Reading the interface between a minibinder and an acyl carrier protein

The target is an acyl carrier protein from Nitrosomonas marina: MSANKVVKGILSEKLGVDRRSIRMESRIGDDLGADSLKYLEIIIALESGLDIRIEDADAEKVVTVRDLLDVVRNEVDLKRQAKAA

The starting design is a helical minibinder of 92 residues: MSSEAGYIKLRFLRVIVEYYANEDRSDEELEESKERVLRIAEEEGVDDHEIVDLVLEALDEVARHEDPREILRRFIDRIERLFRRLIRRRSR

The two are predicted to dock like this:
């Protein structure tokens, strides 16, 4: 299951938005309606679902869906590299 | 343009929400969460007892309730207000 698919699925589920309305430029707070609790629930669900760790400094800087996807993809890639070694 | 207080806020809120999301919510995990809060306060130089006490109180309340979502939302709102005060002080 791709990171894009997992991210959009969790955003749709946690925020109650139609998956098809989620754009890369959508702002997770302003456009999709996430408050701090929902945002952190999304982060934790992504960490659990993808078995990754998203650093607090990276999570704090996320504004858009693209930002979140970039952070998630980076962590998935780092995890894959560490296991392949 | 520092979001240092925003980052510190996120560190505290993550401890609470991680504990909240844990299906077990054991006494051992509660104590570990409280120890993490105190460590974050020391690392980040947070000497505001009101903020630290409020975060610790939120953990206790999450531990006490079968469905603590509404209680947690109210604690997060209170914590957000205190951190807005910190952001003003640190950004001058």
């Amino acid at each position: 299951m791709s990171a894009n698919k997992v991210v959009k699925g969790i955003l749709s589920e946690k925020l109650g938005v139609d998956r098809r309305s989620i754009r890369m430029e959508s702002r997770i707070g302003d456009d999709l309606g996430a408050d701090s609790l929902k945002y952190l629930e999304i982060i934790i669900a992504l960490e659990s679902g993808l078995d990754i760790r998203i650093e607090d400094a990276d999570a704090e800087k996320v504004v858009t869906v693209r930002d979140l996807l970039d952070v998630v993809r980076n962590e998935v890639d780092l995890k894959r590299q560490a296991k392949a070694a | 343009m520092s979001s240092e207080a925003g980052y510190i806020k996120l560190r505290f809120l993550r401890v609470i929400v991680e504990y909240y999301a844990n299906e077990d919510r054991s006494d051992e995990e509660l104590e570990e969460s409280k120890e993490r809060v105190l460590r974050i306060a020391e690392e980040e130089g947070v000497d505001d007892h009101e903020i630290v006490d409020l975060v610790l109180e939120a953990l206790d309340e999450v531990a006490r309730h079968e469905d603590p979502r509404e209680i947690l939302r109210r604690f997060i709102d209170r914590i957000e207000r205190l951190f807005r005060r910190l952001i003003r002080r640190r950004s001058r």

The site is mostly helical. The target offers a hydrophobic patch of L37, L40, I43 and I44, with D35, S36, K38 and E41 around one end. Toward the other lie E47, the loop residues R53 and I54, and a short helical stretch bearing D56, A57, A59 and E60. It is a greasy surface with a largely acidic rim.

The binder meets it with two helices. On helix 1, Y7, L10, R11, R14, V17 and E18 run from the target's D56 region across the patch. On helix 4, L72 and I76 rest against the target's L37, while R69 and E80 reach its E41 and S36.

All the structures and outcomes here come from computation, and no affinity has been measured. Each design is compared with its parent, the best design up to that point.

Against the target, A21L makes for a better predicted binder. The alanine, on helix 1, has no steady contact, whereas leucine reaches the target's E41 and I44. The longer side chain probably covers an edge of the hydrophobic patch that a methyl group leaves open. This design becomes the parent.

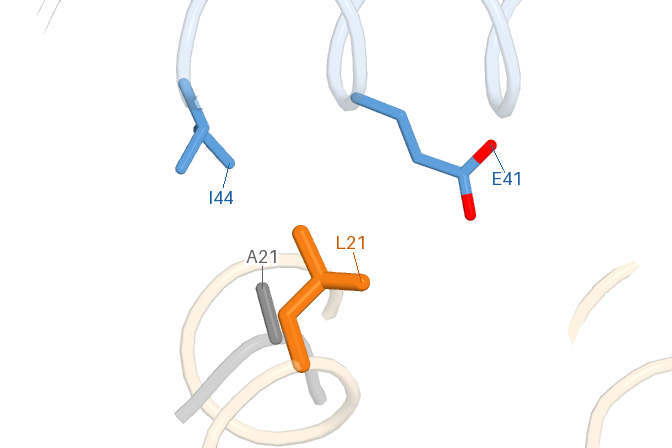
A21L beside the target's E41 and I44, with the old side chain in gray, the new one in orange and target residues in blue. Each close-up shows one of several predicted models, with close polar atoms joined by dashes; the text counts only contacts that most of the models share.

Let's talk about Y7R. It is predicted to help binding. Both side chains lie against the target's D56 and A57, early in the binder's helix 1. Elsewhere, the binder's L13 gains contact with the target's L40, and R14 packs less against D56 while keeping their salt bridge. Arginine forms no salt bridge of its own here, but a positive charge plausibly suits this acidic neighborhood. R7 joins L21 in the parent.

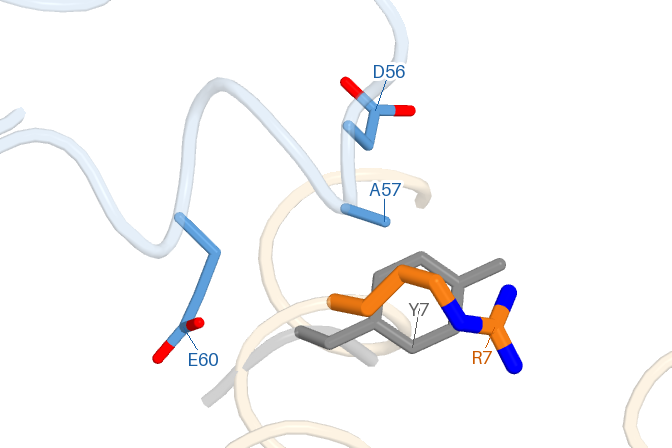
Y7R with the target's D56, A57 and E60.

For L10A, I76E and E80D together, predicted binding is far lower. The model cannot place this variant on the target with confidence, so we have only the old contacts to go on. The binder's L10 sits against the target's L40, D56, A59 and E60, I76 touches L37, and E80 hydrogen bonds to S36. Shrinking the first, charging the second and shortening the third could each do harm, and their shares cannot be separated. The parent stays.

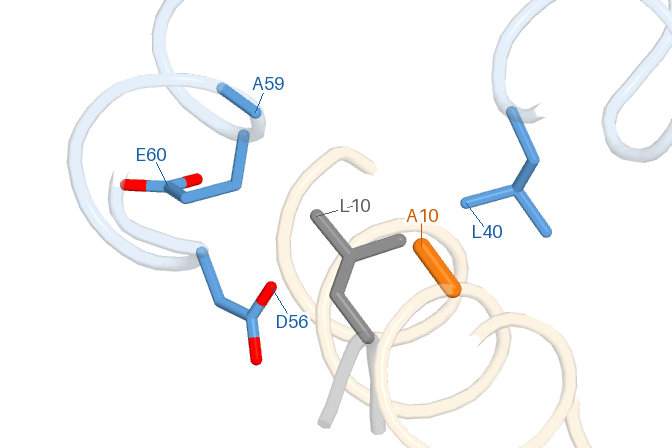
L10A with the target's L40, D56, A59 and E60.

Engagement of the target by the R7H, R11F and R14E variant wanes sharply in the prediction, and no reliable bound arrangement emerges. All three arginines sit on helix 1 beside the target's D56. R14 has the richest role, forming salt bridges with the target's E47 and D56 and a hydrogen bond to the backbone of I54. A glutamate there would face like charges. Stripping positive charge from this face is a likely cause, though no single substitution can be blamed, and none is kept.

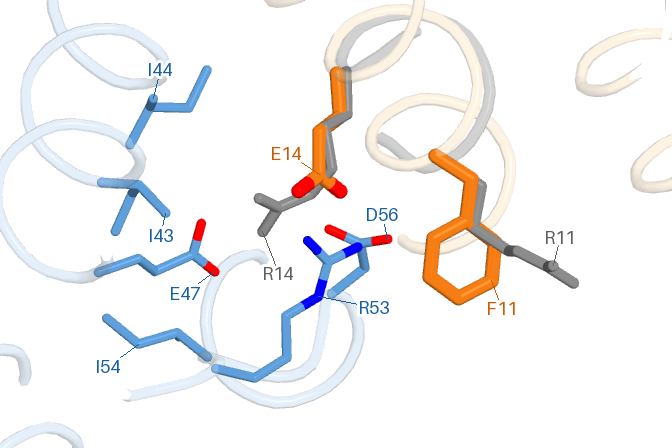
R14E and R11F, with the variant laid onto the earlier design's pose, near the target's E47, R53, I54 and D56.

Predicted binding under G6L, R7L and R73W is severely impaired. Leucine at 6 only grazes the target's E60, as glycine does, and leucine at 7 still lies against D56 and A57. On helix 4, tryptophan replaces R73's salt bridge to the target's D35 with simple packing, and the binder's L72 loses touch with the target's L37. The three go untested separately here, but together they suggest that trading positive charge for hydrophobic bulk suits the acidic rim poorly. The parent is unchanged.

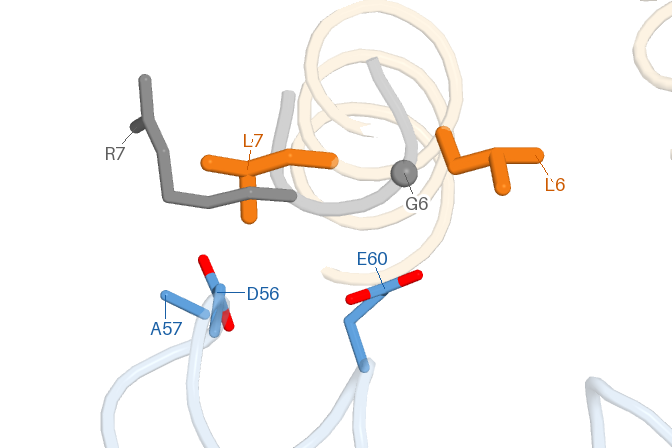
R7L and G6L with the target's D56, A57 and E60.

L13W on the target: a large predicted impairment. The leucine, in the middle of helix 1, rests on the target's L40. Tryptophan keeps that contact and adds S36, but farther along the helix the binder's E18 moves off the target's I44 and E47. The big ring may be nudging the helix out of its seat, so an added contact need not mean a better fit. Leucine stays.

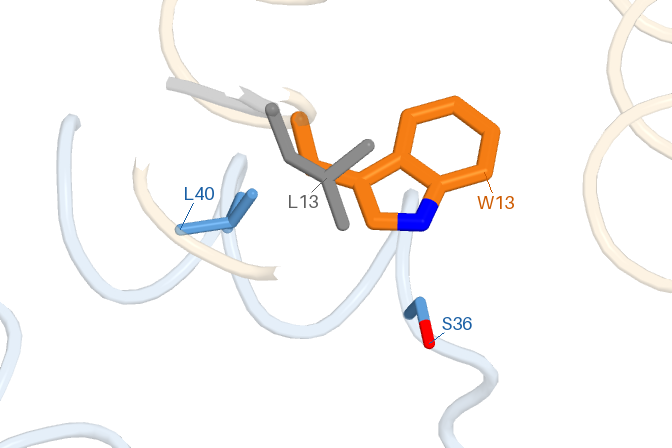
L13W with the target's S36 and L40.

Against the target, R14F makes for a worse predicted binder. Phenylalanine finds hydrophobic partners in the target's L40, I43 and I44, but gives up the salt bridges to E47 and D56 and the hydrogen bond to I54. The binder's L10 also loses the target's L40, and its Y20 loses L37. The new packing apparently does not repay all this, even though arginine has to sit near the like charge of the target's R53. R14 is retained.

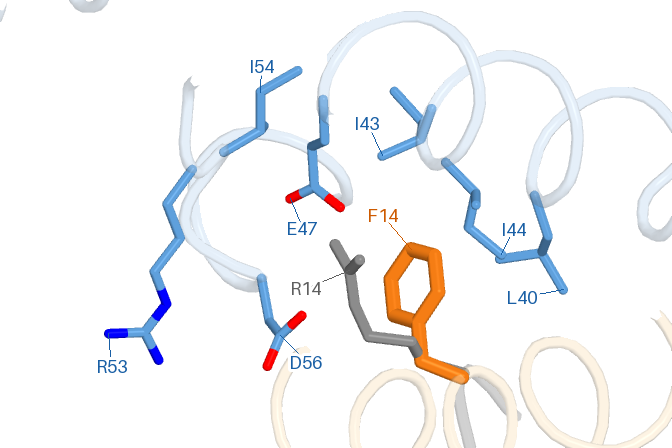
R14F among the target's L40, I43, I44, E47, R53, I54 and D56.

Let's talk about L13Y. It is predicted to hurt binding badly. Tyrosine touches the target's S36 in place of L40. The binder's V17 picks up the target's E41, but on helix 4, R69 comes away from the target's L37 and R73 loses its salt bridge to D35. With both aromatics faring poorly and disturbing other contacts, position 13 seems to have room for leucine but not for a large ring. The parent keeps L13.

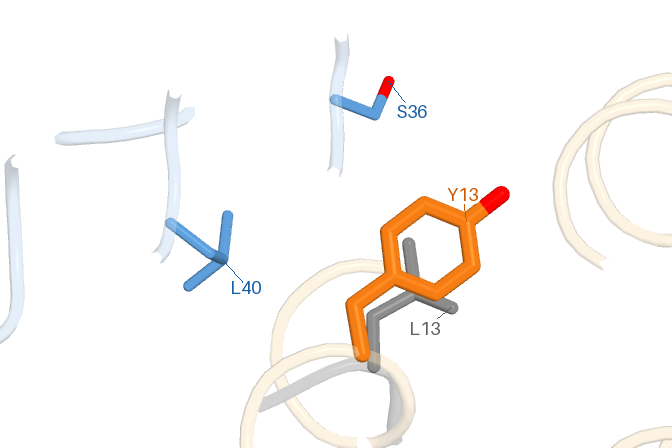
L13Y with the target's S36 and L40.

For R73K, predicted binding is roughly steady. Lysine lies against the target's L37 and does not reproduce arginine's salt bridge to D35, so that particular bridge looks dispensable. Keeping a positive charge in the area, along with some new packing, may be enough to compensate. With no clear gain, the parent keeps arginine.

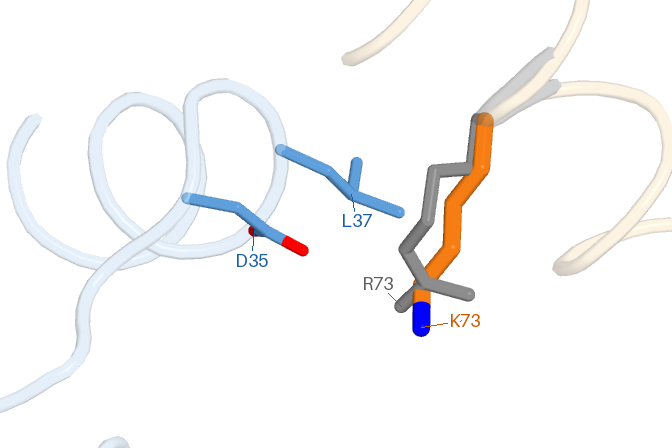
R73K with the target's D35 and L37.

Engagement of the target by the G6Y, R14Y and L21K variant is predicted to fall steeply, and its position on the target is left uncertain. Tyrosine adds bulk at 6, near the target's E60, and removes arginine's salt bridges at 14. Lysine brings a charge to 21, where leucine covers the target's E41 and I44. The result agrees with R14F, but the other two substitutions may contribute as well. All three are dropped.

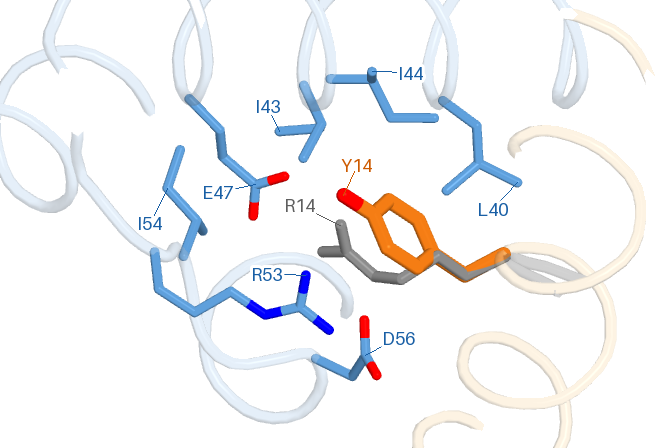
R14Y, with the variant laid onto the earlier design's pose, near the target's L40, I43, I44, E47, R53, I54 and D56.

Predicted binding under S2E is essentially preserved. The serine, at the start of helix 1, has no steady contact, and glutamate merely brushes the target's E60. This position is probably too peripheral for the added charge to matter. The substitution is not carried forward.

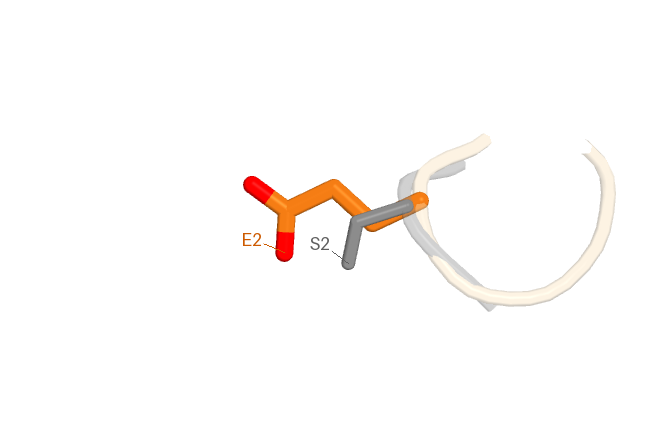
S2E, with no target residue close enough to be drawn.

S3A, L10I and V55S on the target: a predicted improvement. Serine at 3 skims the target's E60 and K61, and alanine skims only E60. Isoleucine at 10 keeps leucine's contacts with the target's D56, A59 and E60 but not L40. Position 55, on the binder's helix 3, has no steady target contact either way. These contacts do not explain the gain, and it belongs to the three as a group. All enter the parent.

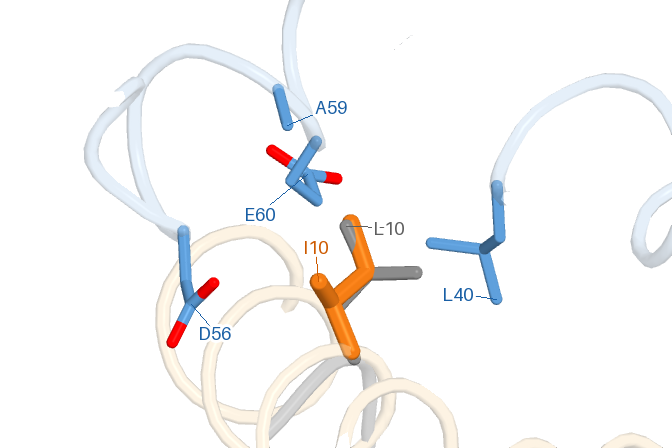
L10I with the target's L40, D56, A59 and E60.

Against the target, E23P, E31Q and R74E make for a binder predicted to be about unchanged. They sit in a loop, on helix 2 and on helix 4, and none has a steady target contact before or after. Even the charge reversal at 74, right beside R73, is tolerated in this combination, presumably because it does not engage the site. The parent stands.

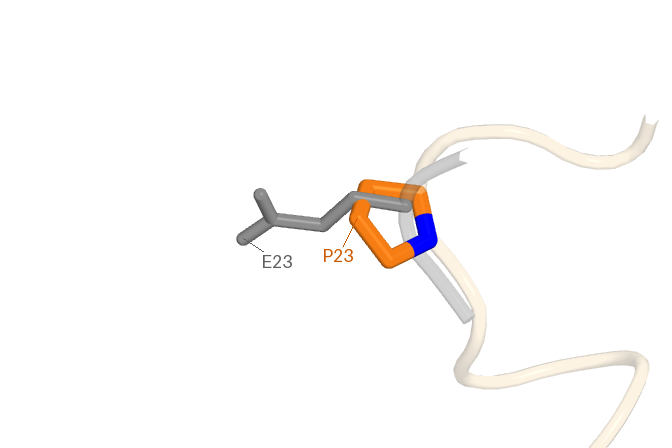
E23P, with no target residue close enough to be drawn.

Let's talk about V17W. It is predicted to hurt binding greatly. The valine on helix 1 nestles among the target's L37, L40 and I44, at the heart of the patch. With tryptophan, the model finds no convincing way to dock the binder. The likeliest reading is that the ring is too large for the space. Valine stays.

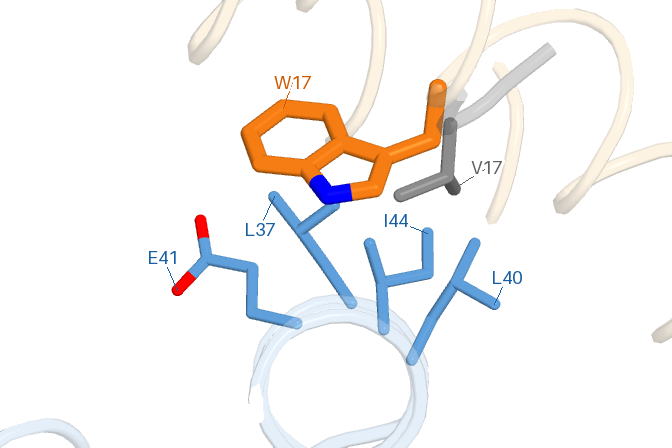
V17W with the target's L37, L40, E41 and I44.

For V17G, predicted binding is much lower. Glycine loses the target's L37 and L40 and scarcely reaches I44. It probably leaves a gap in the middle of the interface, and glycine also tends to destabilize helices. Together with the tryptophan result, this points to a spot that needs filling, but only by something compact. The parent keeps V17.

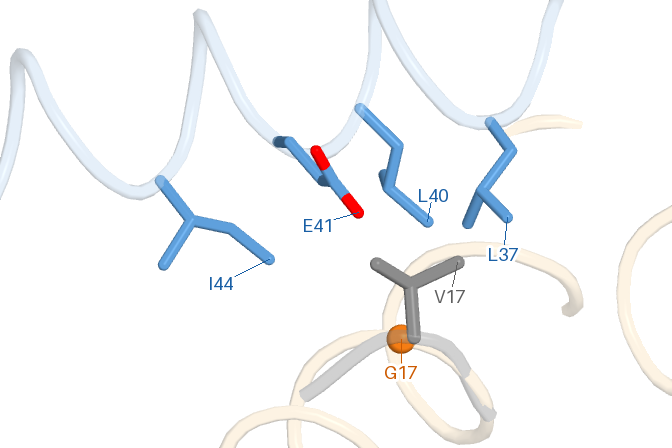
V17G with the target's L37, L40, E41 and I44.

Engagement of the target by the R73I variant wanes in the prediction. Isoleucine gives up the salt bridge to the target's D35 and leans on L37. Lysine makes the same trade at no clear cost, so the difference may lie in the positive charge, which isoleucine lacks, or in lysine's flexibility. The tryptophan in the earlier triple is also uncharged, which fits without proving the point. R73 remains.

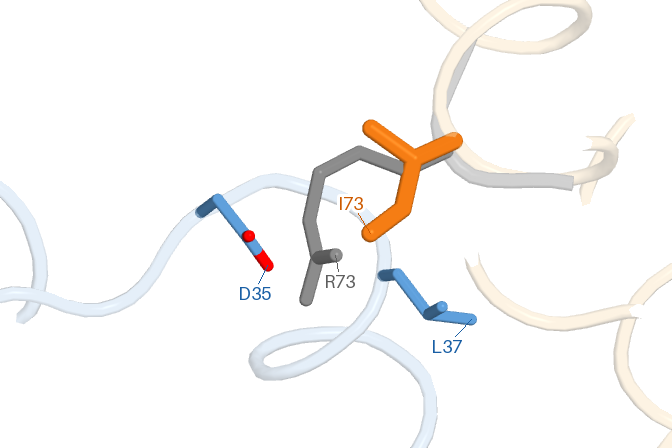
R73I with the target's D35 and L37.

The best design overall carries S3A, Y7R, L10I, A21L and V55S. It is predicted to bind far better than the start, and its interface is modelled with confidence. Its sequence is: MSAEAGRIKIRFLRVIVEYYLNEDRSDEELEESKERVLRIAEEEGVDDHEIVDLSLEALDEVARHEDPREILRRFIDRIERLFRRLIRRRSR

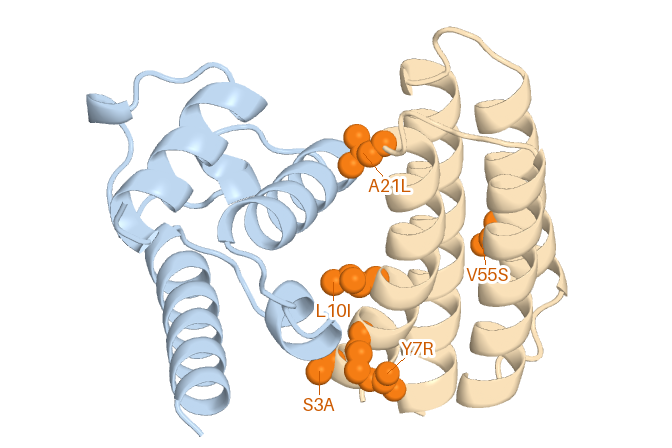
The final complex, with the target in pale blue, the binder in pale orange and the side chains that differ from the start as orange spheres.

For this target, the predictions favor well-fitted aliphatic side chains over the hydrophobic patch. On the binder's helix 1, that means leucine at 13 against the target's L40, compact valine at 17 among L37, L40 and I44, and leucine at 21 reaching E41 and I44. Isoleucine or leucine serves at 10, beside the target's A59. On helix 4, L72 and I76 cover the target's L37 and E80 bonds to S36, though none of these three is tested alone.

Around the acidic rim, the predictions favor positive charge: arginine at 14 between the target's E47 and D56, arginine at 7 near D56, and arginine or lysine at 73 near D35. The binder's R69, never varied, pairs with the target's E41. The predictions argue against large rings at 13 or 17, glycine at 17, and hydrophobic replacements for the arginines at 14 and 73, even when those replacements make new contacts.